# Antibody Fv against a Streptomyces CSD domain-containing protein

Target, a CSD domain-containing protein from Streptomyces: MATGKVQQWDEAQGEGKIKEDQAGAQLEFSSQDLAQPTDRMTLRRGDKVQFRVDEPGHAADIEKA

Starting Fv, each chain numbered sequentially: VH: EVQLVQSGAEVKKPGASVKVSCKASGYTITNYAMHWVRQAPGQGLEWIGYIYLKLDATTYRRKFQGRVTMTADTSTSTVYMELSSLRSEDTAVYYCARESTDPETDEESTYWGQGTLVTVSS VL: DVQVTQSPSSLSASVGDRVTITCRSSQSLLLSNGIPDISWYLHKPGKAPQLLIYEVSNRASGVPDRFSGSGSGTDFTLTISSLQPEDFATYYCQQVGVGTLTFGQGTKVEIK

All structures and binding outcomes here are computed predictions, not laboratory measurements.

## Heavy-chain loops around target Asp21 to Ala25

Against the starting design, heavy-chain Y50W+S100R is predicted to give a far poorer binder and is dropped. Tyr50 rests against target Ala25, and Ser100 grazes target Asp21 and Gln22. The mutant cannot be placed reliably on the target. Both replacements are larger, so crowding is a plausible cause.

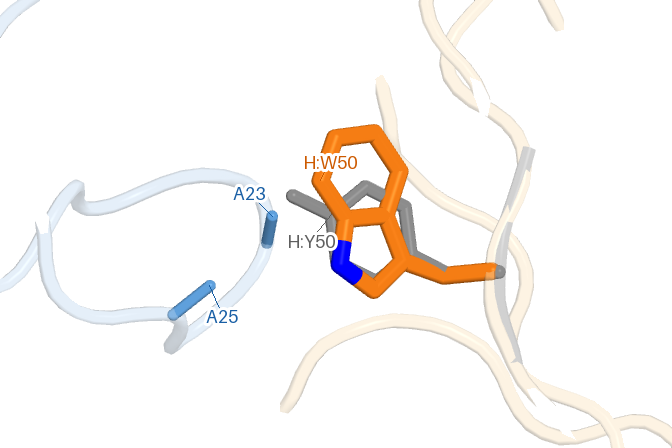
Heavy-chain Y50W laid onto the earlier pose, with the old side chain gray, the new one orange, and target Ala23 and Ala25 blue. The close-ups each come from a single predicted structure, whose polar contacts are dashed; a bond that most other predictions lack is treated as absent in the text.

The heavy-chain E99I+T101V mutant is predicted to bind far better and becomes the running best. Ile99, like the glutamate, only skims target Asp21 to Gly24. Val101 keeps threonine's backbone hydrogen bond and packing with target Asp21. Heavy-chain Tyr52 even loses its hydrogen bond to target Glu20 and its contact with Ala23, so the contacts do not explain the gain. Removing an acid near Asp21, or having fewer polar groups to bury, may help.

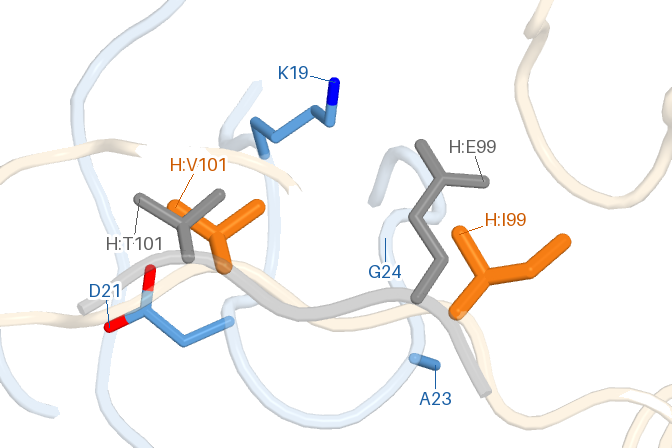
Heavy-chain E99I+T101V with target Lys19, Asp21, Ala23 and Gly24.

## CDR-H1, CDR-H3 and the light-chain loops

The heavy-chain D106N + light-chain D37Y mutant is expected to engage the target far less strongly than the running best and is dropped. Asp106 forms a salt bridge with target Lys48, while Asp37 lies against target Lys19 and pairs with its charge. Neither replacement is charged, which may be why no dependable binding geometry emerges.

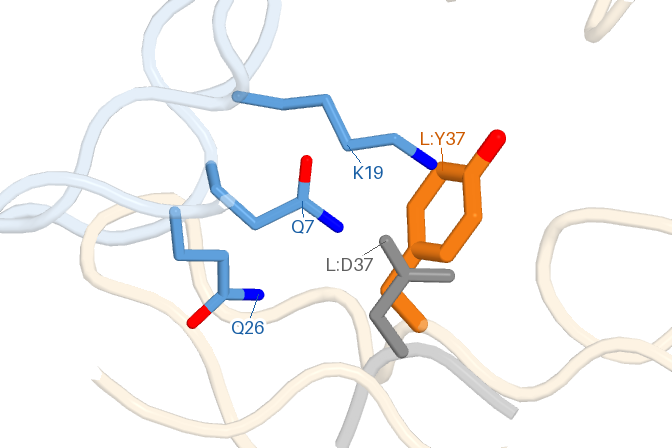
Light-chain D37Y laid onto the earlier pose, with target Gln7, Lys19 and Gln26.

Heavy-chain A33N + light-chain L31Q is predicted to leave a far poorer binder and is not kept. Ala33 shares a backbone hydrogen bond with target Gln22 and nestles against Ala23, and Leu31 leans on target Gln8. The mutant's placement is too uncertain to read contacts from. Asparagine may be too large for the close approach at position 33, though that substitution is not tested alone.

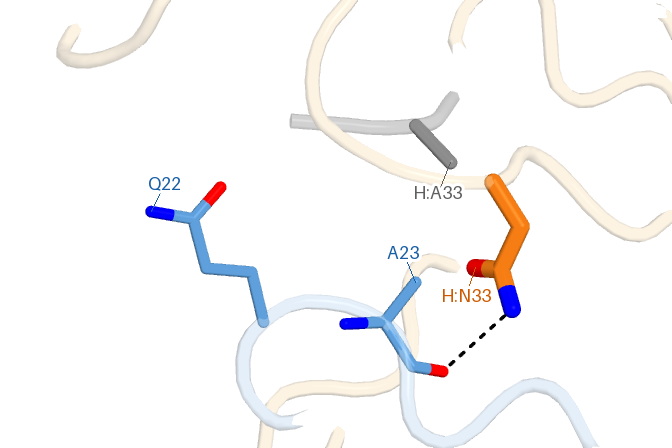
Heavy-chain A33N with target Gln22 and Ala23.

The heavy-chain I99D+V101T mutant is modelled as binding worse and is dropped. Asp99 makes the same glancing contacts as isoleucine but puts an acid back near target Asp21. Thr101 holds the backbone bond to Asp21 without valine's packing. Heavy-chain Tyr52 regains its contacts with target Glu20 and Ala23, apparently without compensating. This again suggests that the nonpolar pair suits the site.

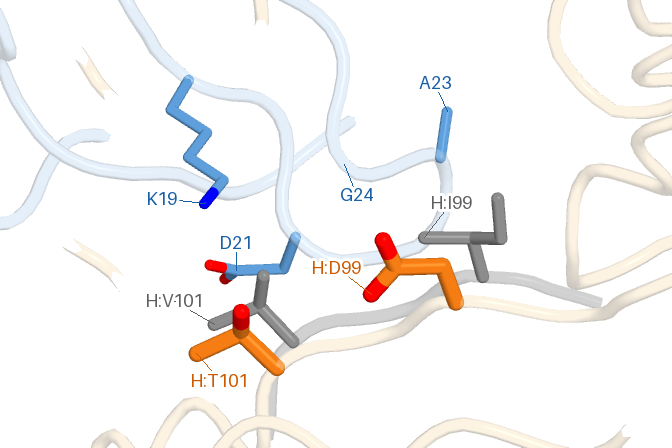
Heavy-chain I99D+V101T with target Lys19, Asp21, Ala23 and Gly24.

The light-chain L31S+V98I mutant is computed to engage the target about as strongly as the running best, which stays. Ser31 trades leucine's packing against target Gln8 for a hydrogen bond. Ile98 keeps valine's contacts with target Lys17, Glu28 and Gly57 and adds Gln26, while heavy-chain Tyr50 loses its contact with target Ala25. The extra methyl group seems to fit, with no net benefit in this pairing.

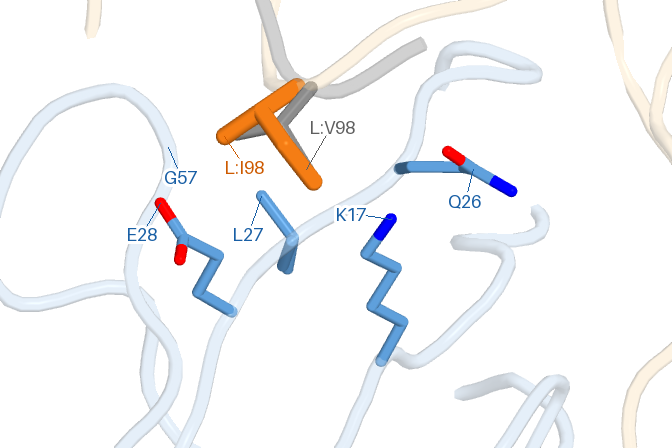
Light-chain V98I with target Lys17, Gln26, Leu27, Glu28 and Gly57.

Against the running best, heavy-chain V101T + light-chain L31S is predicted to make a far poorer binder and is discarded. Thr101 loses both the backbone bond and the packing with target Asp21. Ser31 gives up leucine's hold on target Gln8 and only brushes Gln7, Lys19 and Arg45. Heavy-chain Tyr52 again recovers its starting contacts. Since L31S is tolerated alongside V98I, suspicion falls on V101T. However, Thr101 keeps its backbone bond in other designs, so the combination may matter.

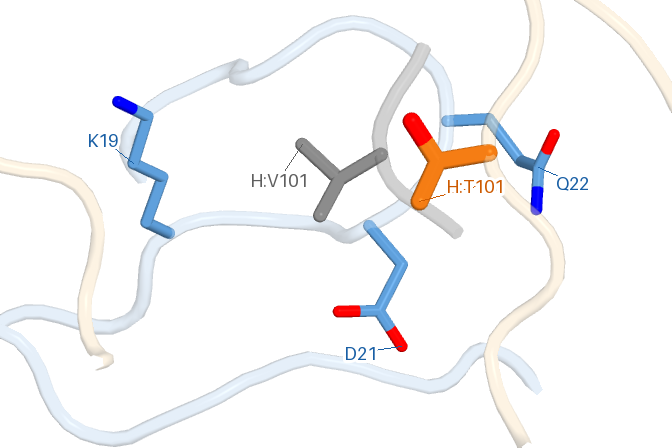
Heavy-chain V101T with target Lys19, Asp21 and Gln22.

The heavy-chain H35Y+E104Y mutant is predicted to bind worse and is dropped. Tyr35 preserves histidine's hydrogen bond to the backbone of target Ala23 and also presses against that residue, while heavy-chain Tyr50 loses its contact with target Ala25. Position 104 stays at the fringe of target Lys48. A larger ring may disturb nearby packing, or the lost acid may weaken attraction to the lysine.

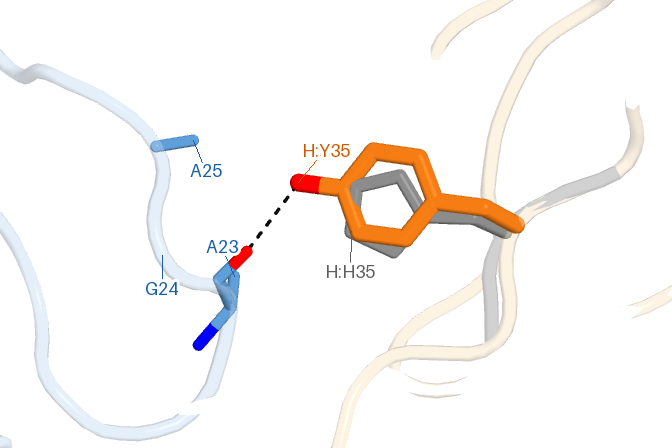
Heavy-chain H35Y with target Ala23, Gly24 and Ala25.

## The target's lysines and their surroundings

The heavy-chain E108Q + light-chain L31E mutant is expected to engage the target about as strongly as the running best and is not adopted. Gln108 replaces a salt bridge to target Lys19 with a hydrogen bond. Glu31 loses leucine's contact with target Gln8 and finds no stable partner. The charge at 108 may be dispensable because light-chain Asp37 and Glu55 also serve Lys19.

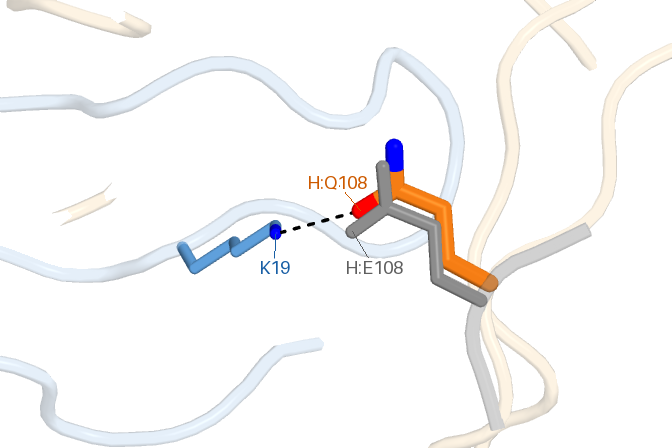
Heavy-chain E108Q with target Lys19.

Light-chain I35T+D37A is predicted to leave a far poorer binder and is dropped. Position 35 is peripheral either way, with faint contact to target Arg45 and, as threonine, Gln7. Ala37 loses aspartate's salt bridge and packing with target Lys19, the likelier cause. Heavy-chain Tyr52 regains its starting contacts and heavy-chain Lys54 bonds to the backbone of target Met1, but these do not make up the loss.

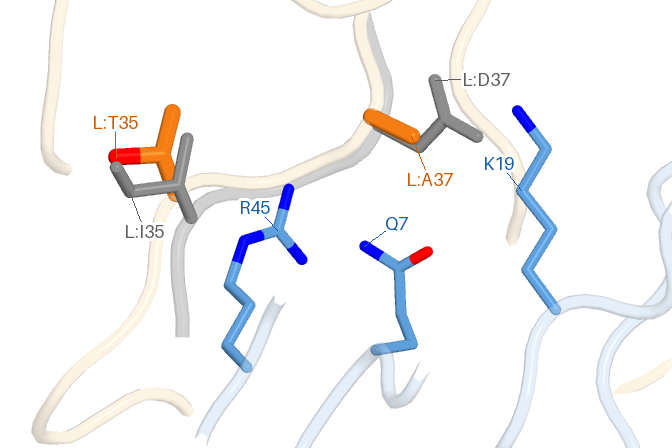
Light-chain I35T+D37A, with the old binder laid onto the new pose, and target Gln7, Lys19 and Arg45.

The light-chain N33P+V96I mutant shows no clear gain or loss in predicted binding, so the running best stays. Ile96 sits against target Ala25 as valine does, and Pro33, like asparagine, only grazes target Gln8. Neighboring light-chain Ser32 gains a hydrogen bond to Gln8, to no evident advantage.

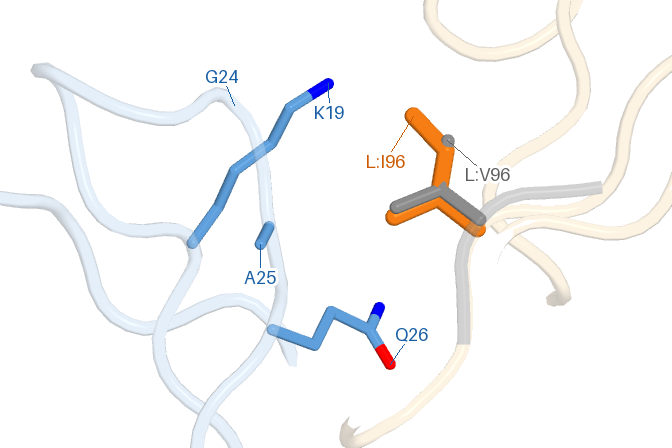
Light-chain V96I with target Lys19, Gly24, Ala25 and Gln26.

The heavy-chain N31Q+D106W mutant is computed to engage the target less strongly than the running best and is dropped. Position 31 remains in marginal contact with target Gln22. Trp106 exchanges the salt bridge to target Lys48 for packing against Lys5 and Lys48, and heavy-chain Val101 gains contact with target Lys19. Among these lysines, added surface seems a poor substitute for a complementary charge.

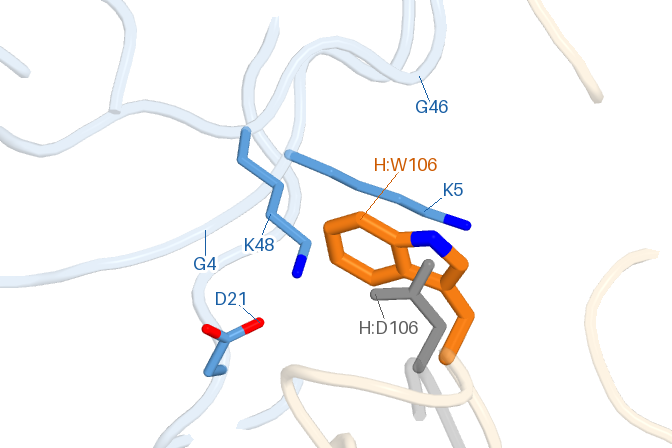
Heavy-chain D106W with target Gly4, Lys5, Asp21, Gly46 and Lys48.

## CDR-L3 and CDR-H3 along the target backbone

Against the running best, heavy-chain I29V + light-chain G99A is predicted to give a better binder, and both substitutions are carried forward. Neither residue at 29 contacts the target consistently. Gly99 only skims target Gln26, whereas Ala99 makes a backbone-to-backbone hydrogen bond with it. Alanine is less flexible and may hold the loop in a bonding shape, although an indirect effect of Val29 is possible. Elsewhere, heavy-chain Tyr52 bonds to target Glu20 and heavy-chain Ala57 meets target Pro56. Packing is lost between heavy-chain Tyr50 and target Ala25, and between light-chain Asp37 and target Lys19, whose salt bridge remains.

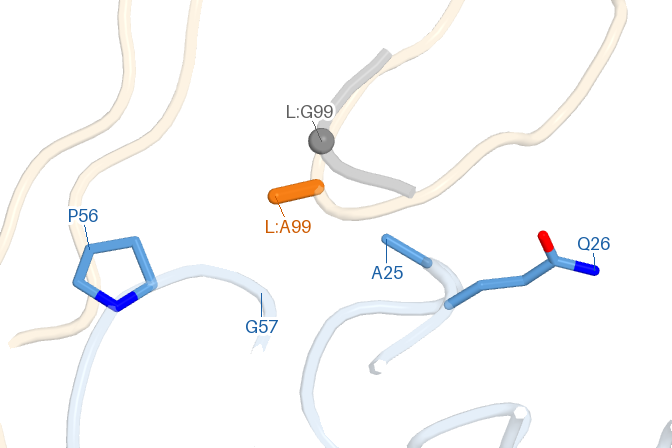
Light-chain G99A with target Ala25, Gln26, Pro56 and Gly57.

The heavy-chain V101Y + light-chain D37N mutant is predicted to bind far worse and is dropped. Val101 fits against target Asp21 and bonds to its backbone, and Asp37 pairs with target Lys19. The mutant yields no trustworthy complex. Tyrosine's bulk, asparagine's lack of charge, or both could be responsible.

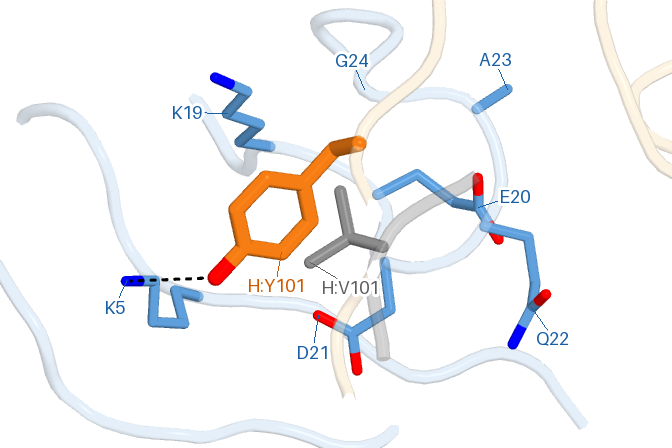
Heavy-chain V101Y with target Lys5, Lys19, Glu20, Asp21, Gln22, Ala23 and Gly24.

The heavy-chain I99R + light-chain A99S mutant is expected to engage the target far less strongly than the running best and is dropped. Heavy-chain Ile99 by now has a backbone hydrogen bond with target Gly24. Arginine loses it and brings a positive charge close to target Lys19. Light-chain Ser99 keeps the bond to target Gln26 and adds one to the Gly57 backbone, so repulsion from the arginine is the likelier cause. Light-chain Leu29 and Leu31 gain contacts with target Gln8, while heavy-chain Ala57 loses target Pro56 and light-chain Val98 loses target Lys17.

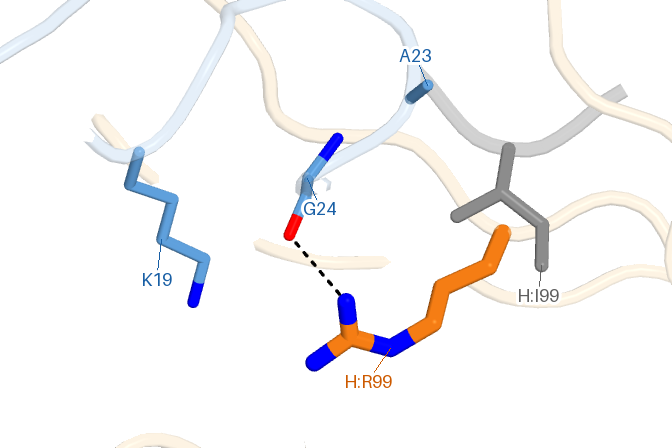
Heavy-chain I99R with target Lys19, Ala23 and Gly24.

## The whole interface

The best design carries heavy-chain I29V+E99I+T101V and light-chain G99A. It is predicted to bind far better than the start, with a confidently modelled interface.

Final Fv: VH: EVQLVQSGAEVKKPGASVKVSCKASGYTVTNYAMHWVRQAPGQGLEWIGYIYLKLDATTYRRKFQGRVTMTADTSTSTVYMELSSLRSEDTAVYYCARISVDPETDEESTYWGQGTLVTVSS VL: DVQVTQSPSSLSASVGDRVTITCRSSQSLLLSNGIPDISWYLHKPGKAPQLLIYEVSNRASGVPDRFSGSGSGTDFTLTISSLQPEDFATYYCQQVGVATLTFGQGTKVEIK

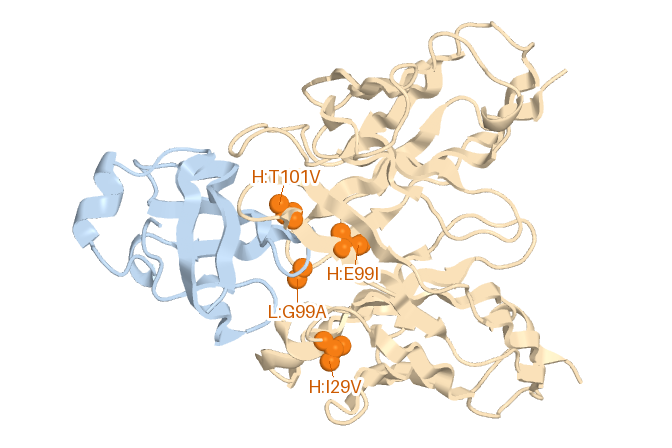
The final complex, with the target pale blue, the binder pale orange and the side chains that differ from the start as orange spheres.

The predictions favor a binder that hydrogen-bonds along the target backbone from Asp21 to Gln26, through heavy-chain Ala33, His35, Ile99 and Val101 and light-chain Gly97 and Ala99. Because substitutions come in pairs, preferences at single positions are inferences. They point to aliphatic side chains at heavy-chain 99 and 101, and to alanine at heavy-chain 33 and light-chain 99.

They also favor acids facing the target's lysines: light-chain Asp37 for Lys19, heavy-chain Asp106 for Lys48, and the untested light-chain Glu55 for Lys5 and Lys19. Every mutant that replaces Asp37 fares far worse. There appears to be room for glutamine at heavy-chain 108 and isoleucine at light-chain 96 or 98.

The changes to avoid are a charge of either sign at heavy-chain 99, loss of the acid at light-chain 37 or heavy-chain 106, and, more tentatively, added bulk at heavy-chain 33, 35, 50, 100 or 101.